The target is enoyl-CoA hydratase from Actinomycetota.

Target sequence: MITTEIRGEVGVIALDRHERRNALDVEHCVALRKAVVELGPRVRALVITGRGTSFCAGADLRGVHGDGFRTALYDALHSITAVPVPVLAAVNGPAIGAGTQLAIACDLRVAAPSAVFAVPTARNGLVVDPWTVRRLALLAGGGAARAMLLGCDRLDAGLAFHRGLVDRLGDLDAALEWAAEIAEFAPSSLKYSKQALDTLFEGAPWDSTLDTAFEDSWPKEASK

Starting minibinder: MRVDIYYKVYVEPDGAQLVLKVVVSEGDDEEEYPFENYSDGSDEELEELIRGFTEDAVRAFRSR

Co-folded model of the target and the binder:
Amino acid sequence: MITTEIRGEVGVIALDRHERRNALDVEHCVALRKAVVELGPRVRALVITGRGTSFCAGADLRGVHGDGFRTALYDALHSITAVPVPVLAAVNGPAIGAGTQLAIACDLRVAAPSAVFAVPTARNGLVVDPWTVRRLALLAGGGAARAMLLGCDRLDAGLAFHRGLVDRLGDLDAALEWAAEIAEFAPSSLKYSKQALDTLFEGAPWDSTLDTAFEDSWPKEASK
Amino acid sequence: MRVDIYYKVYVEPDGAQLVLKVVVSEGDDEEEYPFENYSDGSDEELEELIRGFTEDAVRAFRSR
Repeated sequence: MITTEIRGEVGVIALDRHERRNALDVEHCVALRKAVVELGPRVRALVITGRGTSFCAGADLRGVHGDGFRTALYDALHSITAVPVPVLAAVNGPAIGAGTQLAIACDLRVAAPSAVFAVPTARNGLVVDPWTVRRLALLAGGGAARAMLLGCDRLDAGLAFHRGLVDRLGDLDAALEWAAEIAEFAPSSLKYSKQALDTLFEGAPWDSTLDTAFEDSWPKEASK
Repeated sequence: MRVDIYYKVYVEPDGAQLVLKVVVSEGDDEEEYPFENYSDGSDEELEELIRGFTEDAVRAFRSR
């Protein structure tokens, strides 16, 4: 189940399939995307978290080679990067495989002490897409990304924070407090910075609308 | 109906990675249902995850 709640200016989306440690399947990916698209226009920031002891500890791998799960997952992840408000992952426990992909699709990560990040696809004879590889390497550094993808290494909360994959250490309340603070900032400034960072991360051509947004963020008449 | 269950467990200091494949067949009809999860490493949780994903696979097969 994917649950949603609005707390003031912050939308909260929770993975609530604790009996499967919040493993994602097609149904839950579709519901997650729907939650992001529907809540985004109604809030100033989003927080994504898991209920129970895991953030997202696995996946239903059916259709990983075709249109099924892979399509649903990447539609959900791209909805997170496309939504014009900041999205925080409150990583309340293990974020494994698709769970790490979900966490890095968010703009910011707040990790509880029990958080663990891993993409152990080599143990399954699988690979992740170039978007995941690029984003993981940019956030965690190339060395950590190699250890995770080639060595099936795991990053605990402390090491992930040290490497830059995690932005703050804390629980869901800490993530909600930070999201509420971010919700007070100028929406146009946040939208610009998120889009500009994602443009850099994706290796996409610089979009002239970013130049316009940057120029418009400074009053032309405010010469003093 | 026949249900074949294959799994590997990679033990870690803080838990265990479960790589699971459930094959459901009935007559000439057969489908594979792969799952991945990260458990707390206890026998109890691993057993619950394997049972639960097996039930998920059978349900998916029957709803085809």

All structures and outcomes here are computed rather than measured, with changes in binding reflecting how a model judges each variant's interface.

We begin with binder substitutions Y to E at position 33 and D to P at position 56, which rank far worse than the start. Y33 rests against target R62, and helical D56 forms salt bridges with target R17 and R20. Proline removes that charge and may distort the helix, but the model cannot place this variant reliably, so its contacts are unknown.

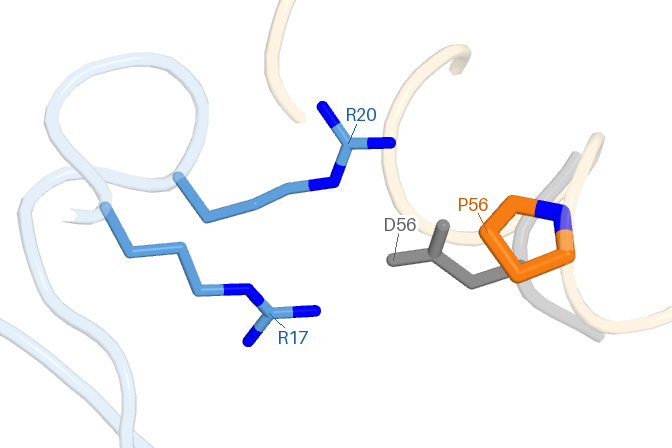
D to P at position 56 near target R17 and R20, overlaid on the earlier pose, with the old side chain gray, the new one orange and target residues blue. Only one of the repeated predictions is pictured each time, with dashes for its possible hydrogen bonds; only those that persist from model to model count as bonds in the text.

The starting design next takes Y to Q at position 10, E to W at 12 and F to A at 53. Predicted binding is much weaker, with no dependable pose. The original side chains all meet target arginines: Y10 lies against R123, E12 pairs with R123 and R154, and F53 covers R20 along with A23. Losing two aromatic faces and a charge together may be too costly.

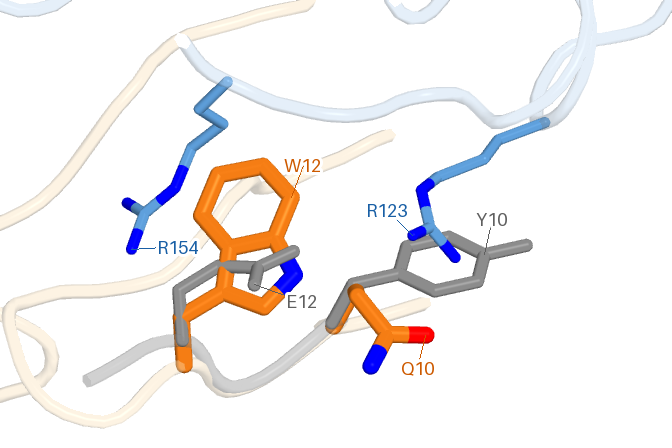
E to W at position 12 and Y to Q at 10, with target R123 and R154.

With E to Y at position 45 and G to E at 52, the variant scores far below the start and its placement is uncertain. Binder E45 makes a salt bridge with target R21, which tyrosine cannot reproduce. The backbone of G52 hydrogen-bonds to target R20, an approach that a side chain might crowd.

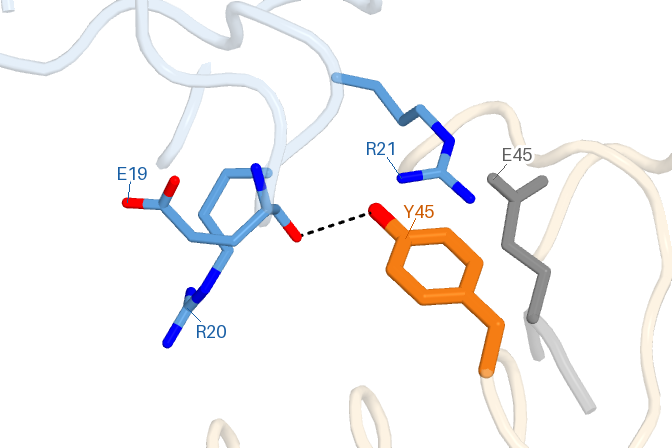
E to Y at position 45, with target E19, R20 and R21.

Combining Y to R at position 33, E to L at 36 and L to I at 49 is strongly disfavored by the calculation. No reliable complex emerges. Arginine could repel target R62, and leucine cannot replace the hydrogen bond from binder E36 to target N124. Isoleucine also reshapes a side chain that leans on target R20.

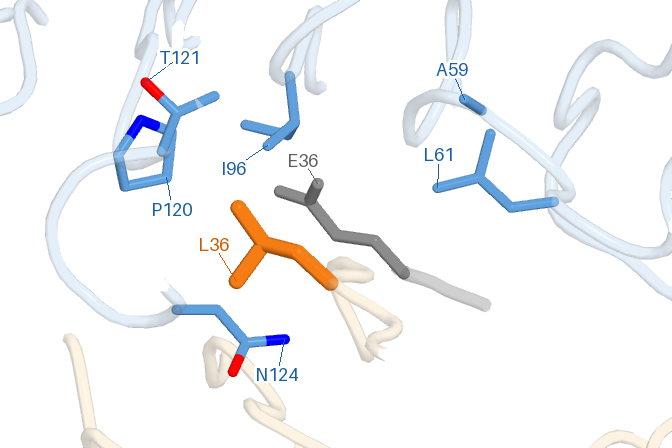
E to L at position 36, with target A59, L61 and N124.

Another variant joins E to L at position 36 with L to T at 49 and F to N at 53. It ranks far worse, again without a trustworthy pose. Smaller polar residues probably cover target R20 less well than binder L49 and F53. Leucine at 36 recurs here, but is never tested alone.

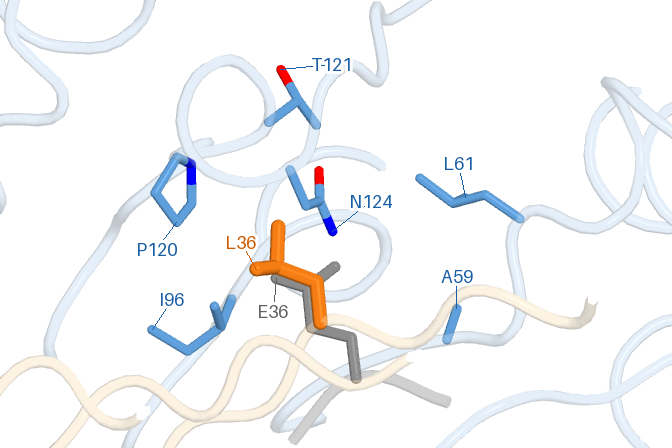
E to L at position 36, with target L61, I96 and N124.

Now consider V to L at position 19, P to L at 34 and Y to F at 38. This variant scores above the start and becomes the running best. The longer L19 reaches target R123 as well as N124. L34 adds a backbone hydrogen bond with target R62 to the existing pairing with L61, plausibly because leucine has the amide hydrogen that proline lacks. F38 gives up the hydrogen bond to target R154 but keeps its packing on P94 and I96 and adds A57. The set gains even though binder E36 loses its bond to target N124.

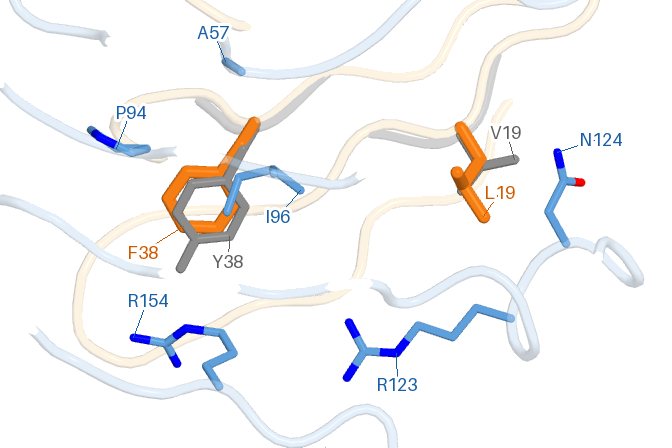
Y to F at position 38 and V to L at 19, with target A57, P94, I96, R123, N124 and R154.

On this background, L to Y at position 49 with D to W at 56 is predicted to be severely damaging. Both put bulky rings near target R20, and tryptophan removes the salt bridges to R17 and R20. Crowding and lost charge are both plausible causes, though the pose is too uncertain to tell.

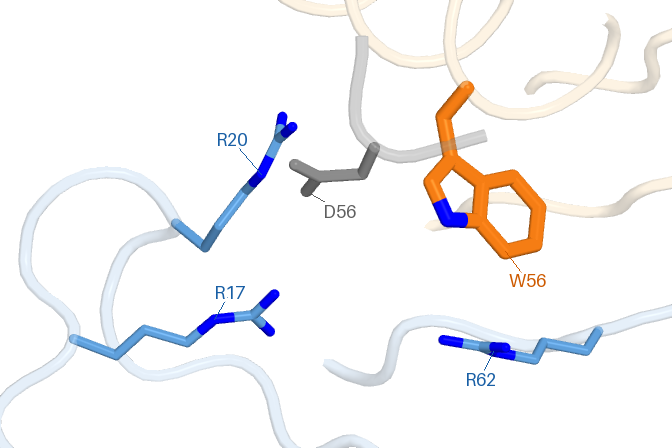
D to W at position 56, with target R17, R20 and R62.

E to W at position 32 together with F to R at 38 ranks about level with the running best, which stays in place. Binder E32 only grazes target G63, whereas W32 lies against R62 and hydrogen-bonds to it through the backbone. R38 keeps the backbone pairing with target A57 and the packing on P94 and I96, but loses the bond to R21 and brings positive charge near R154. Gains and losses may cancel.

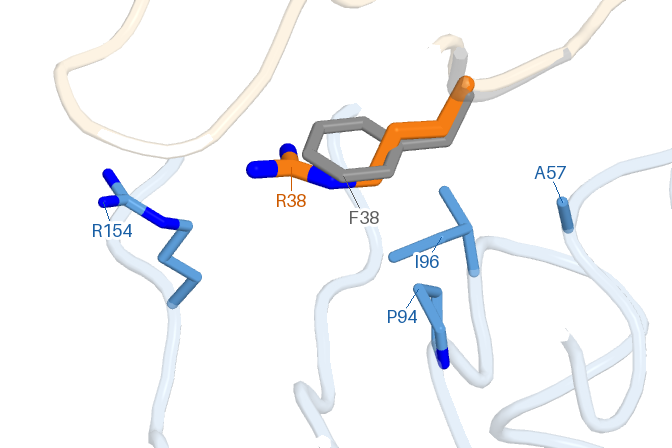
F to R at position 38, with target A57, P94, I96 and R154.

Three tyrosines enter next: E to Y at position 12, F to Y at 35 and F to Y at 53. Predicted binding is stronger, making this the running best. Y12 trades salt bridges for a hydrogen bond to target R123 while still lying against R154, so a negative charge appears dispensable here. Y35 stays against target D60, and Y53 against R20. Tyrosine offers both a flat face and a polar tip, which may suit these charged neighbors.

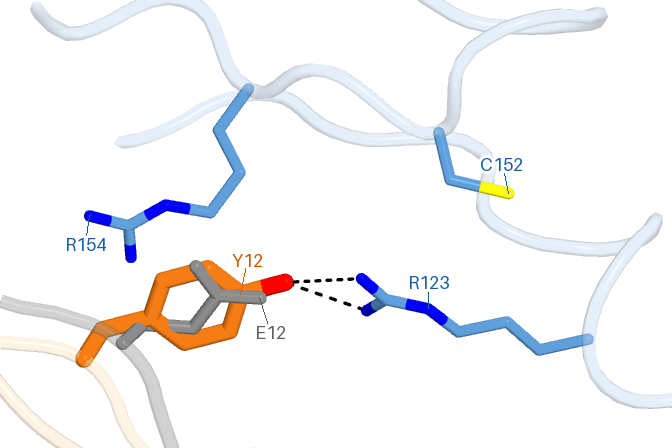
E to Y at position 12, with target R123, C152 and R154.

Y to F at position 10 plus K to E at 21 is predicted to be tolerated, without displacing the running best. Either ring at 10 rests on target R123, suggesting that the hydroxyl matters little. Neither residue at binder position 21 touches the target consistently.

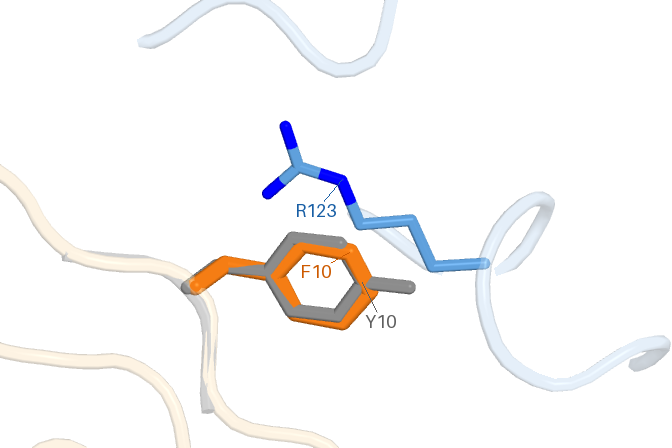
Y to F at position 10, with target R123.

After L to G at position 34 and Y to K at 35, the design ranks far worse and has no convincing pose. Binder L34 pairs through its backbone with target L61 and R62, and flexible glycine may loosen this strand. Lysine could in principle attract target D60, but it removes the ring that sits there.

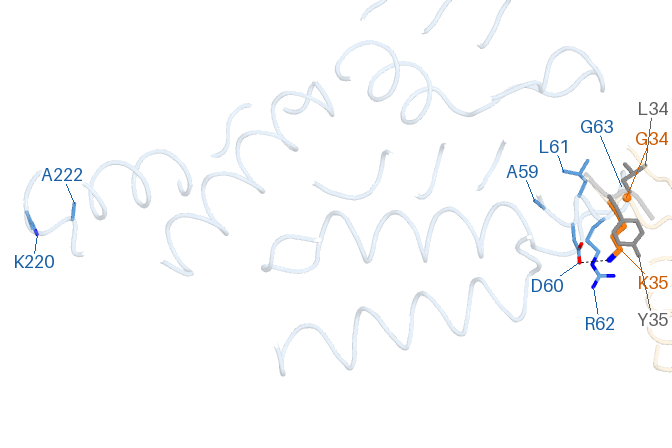
L to G at position 34 and Y to K at 35, with target D60, L61 and R62.

The pair Q to I at position 17 and E to W at 45 scores below the running best. Isoleucine keeps contact with target P120 and adds I96, but drops the hydrogen bond to R123. W45 still touches target R21 without the salt bridge, and binder F38 loses its backbone bond to that arginine. The lost polar contacts may outweigh the added packing.

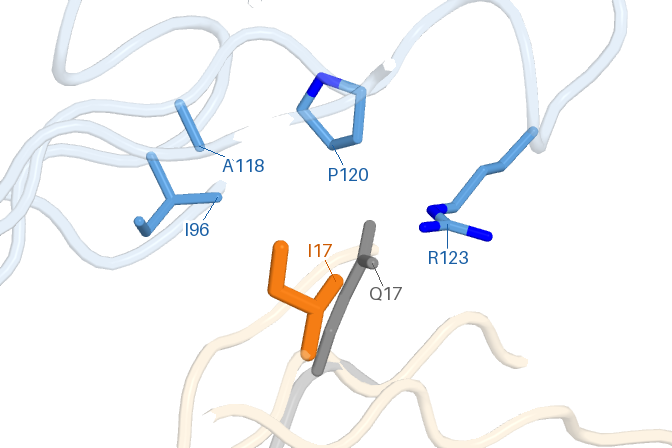
Q to I at position 17, with target I96, P120 and R123.

Predicted binding is far weaker with Y to E at position 10, Q to K at 17 and E to I at 36. E10 replaces ring packing on target R123 with a salt bridge. K17 leaves target P120 and R123 to hydrogen-bond with N124, while I36 keeps the backbone bond to A59. Binder L19 also loses target R123, and L34 its backbone bond to R62. The new polar contacts seem not to compensate.

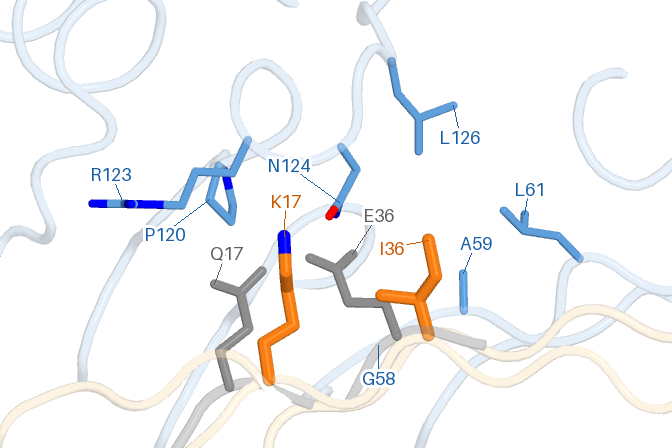
E to I at position 36 and Q to K at 17, with target A59, P120, R123 and N124.

Q to F at position 17 with A to G at 60 is favored by the calculation and becomes the running best. F17 exchanges the hydrogen bond to target R123 for packing across I96 and P120. Glycine leaves little contact with target V64, while binder E36 settles against G58 and A59. Isoleucine at 17 reached the same residues, so the difference could lie in the broader ring or in the accompanying substitutions.

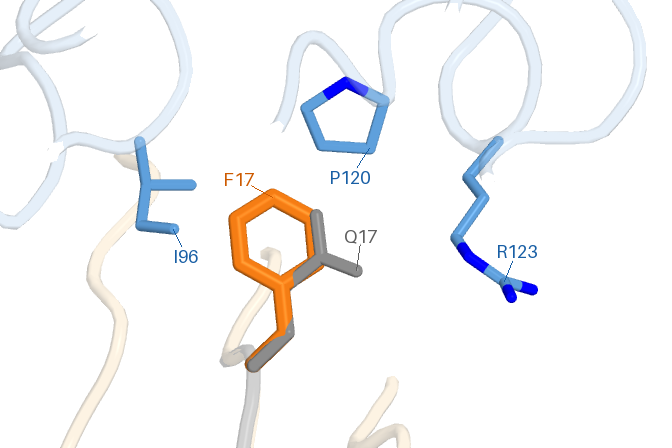
Q to F at position 17, with target I96, P120 and R123.

D to E at position 14 and F to W at 38 are together predicted to be advantageous, and both carry forward. The longer E14 keeps the salt bridge to target R154 and adds packing on it and V116, despite approaching negatively charged D156. W38 retains its backbone bonds and extends from target A57, P94 and I96 to V116, probably filling this nonpolar patch more fully. Binder E36 also regains its bond to target N124.

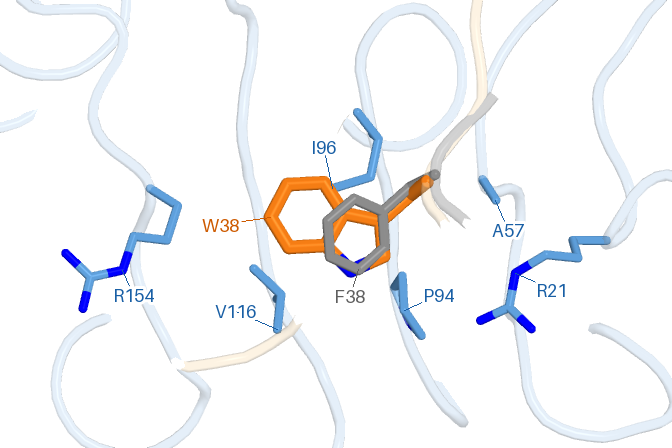
F to W at position 38, with target A57, P94, I96 and V116.

L to K at position 34, E to A at 45 and Y to Q at 53 score far below the running best, and the pose becomes unreliable. Lysine may repel target R62, alanine removes the salt bridge to R21, and glutamine removes the ring lying against R20 and D60. Their separate costs are unknown.

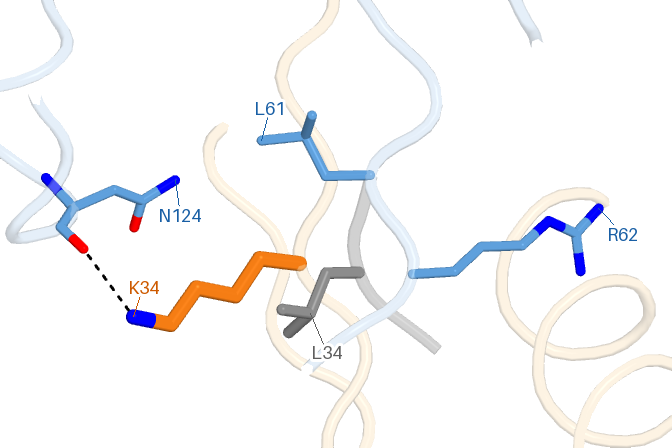
L to K at position 34, with target L61, R62 and N124.

The overall best is therefore the variant that introduced E14 and W38. It ranks far better than the start, has a confidently predicted interface, and also carries Y12, F17, L19, L34, Y35, Y53 and G60.

Final sequence: MRVDIYYKVYVYPEGAFLLLKVVVSEGDDEEEYLYENWSDGSDEELEELIRGYTEDAVRGFRSR

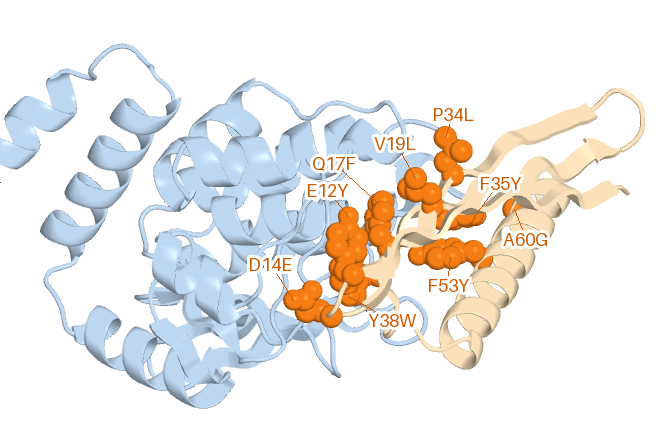
The whole final complex, with the target pale blue, the binder pale orange and side chains that differ from the start as orange spheres.

The predictions favor a binder strand whose positions 34, 36 and 38 pair through the backbone with the target stretch from A57 to R62, with leucine at 34, an aromatic at 35 and glutamate at 36. Large rings at binder positions 17 and 38 suit the nonpolar patch around target I96. Target R123 and R154 are well served by aromatics at binder positions 10 and 12, leucine at 19 and glutamate at 14. On the binder helix, the calculation prefers acids at 45 and 56 facing target R21 and R20, with L49, G52 and an aromatic at 53 between them.

Because substitutions were always tested in groups, these preferences remain inferences. The changes to avoid, by these predictions, are stripping the helix of those acids, replacing the rings at binder positions 10, 35 or 53 with nonaromatic residues, putting glycine at 34, and placing positive charge at 33 or 34 beside target R62.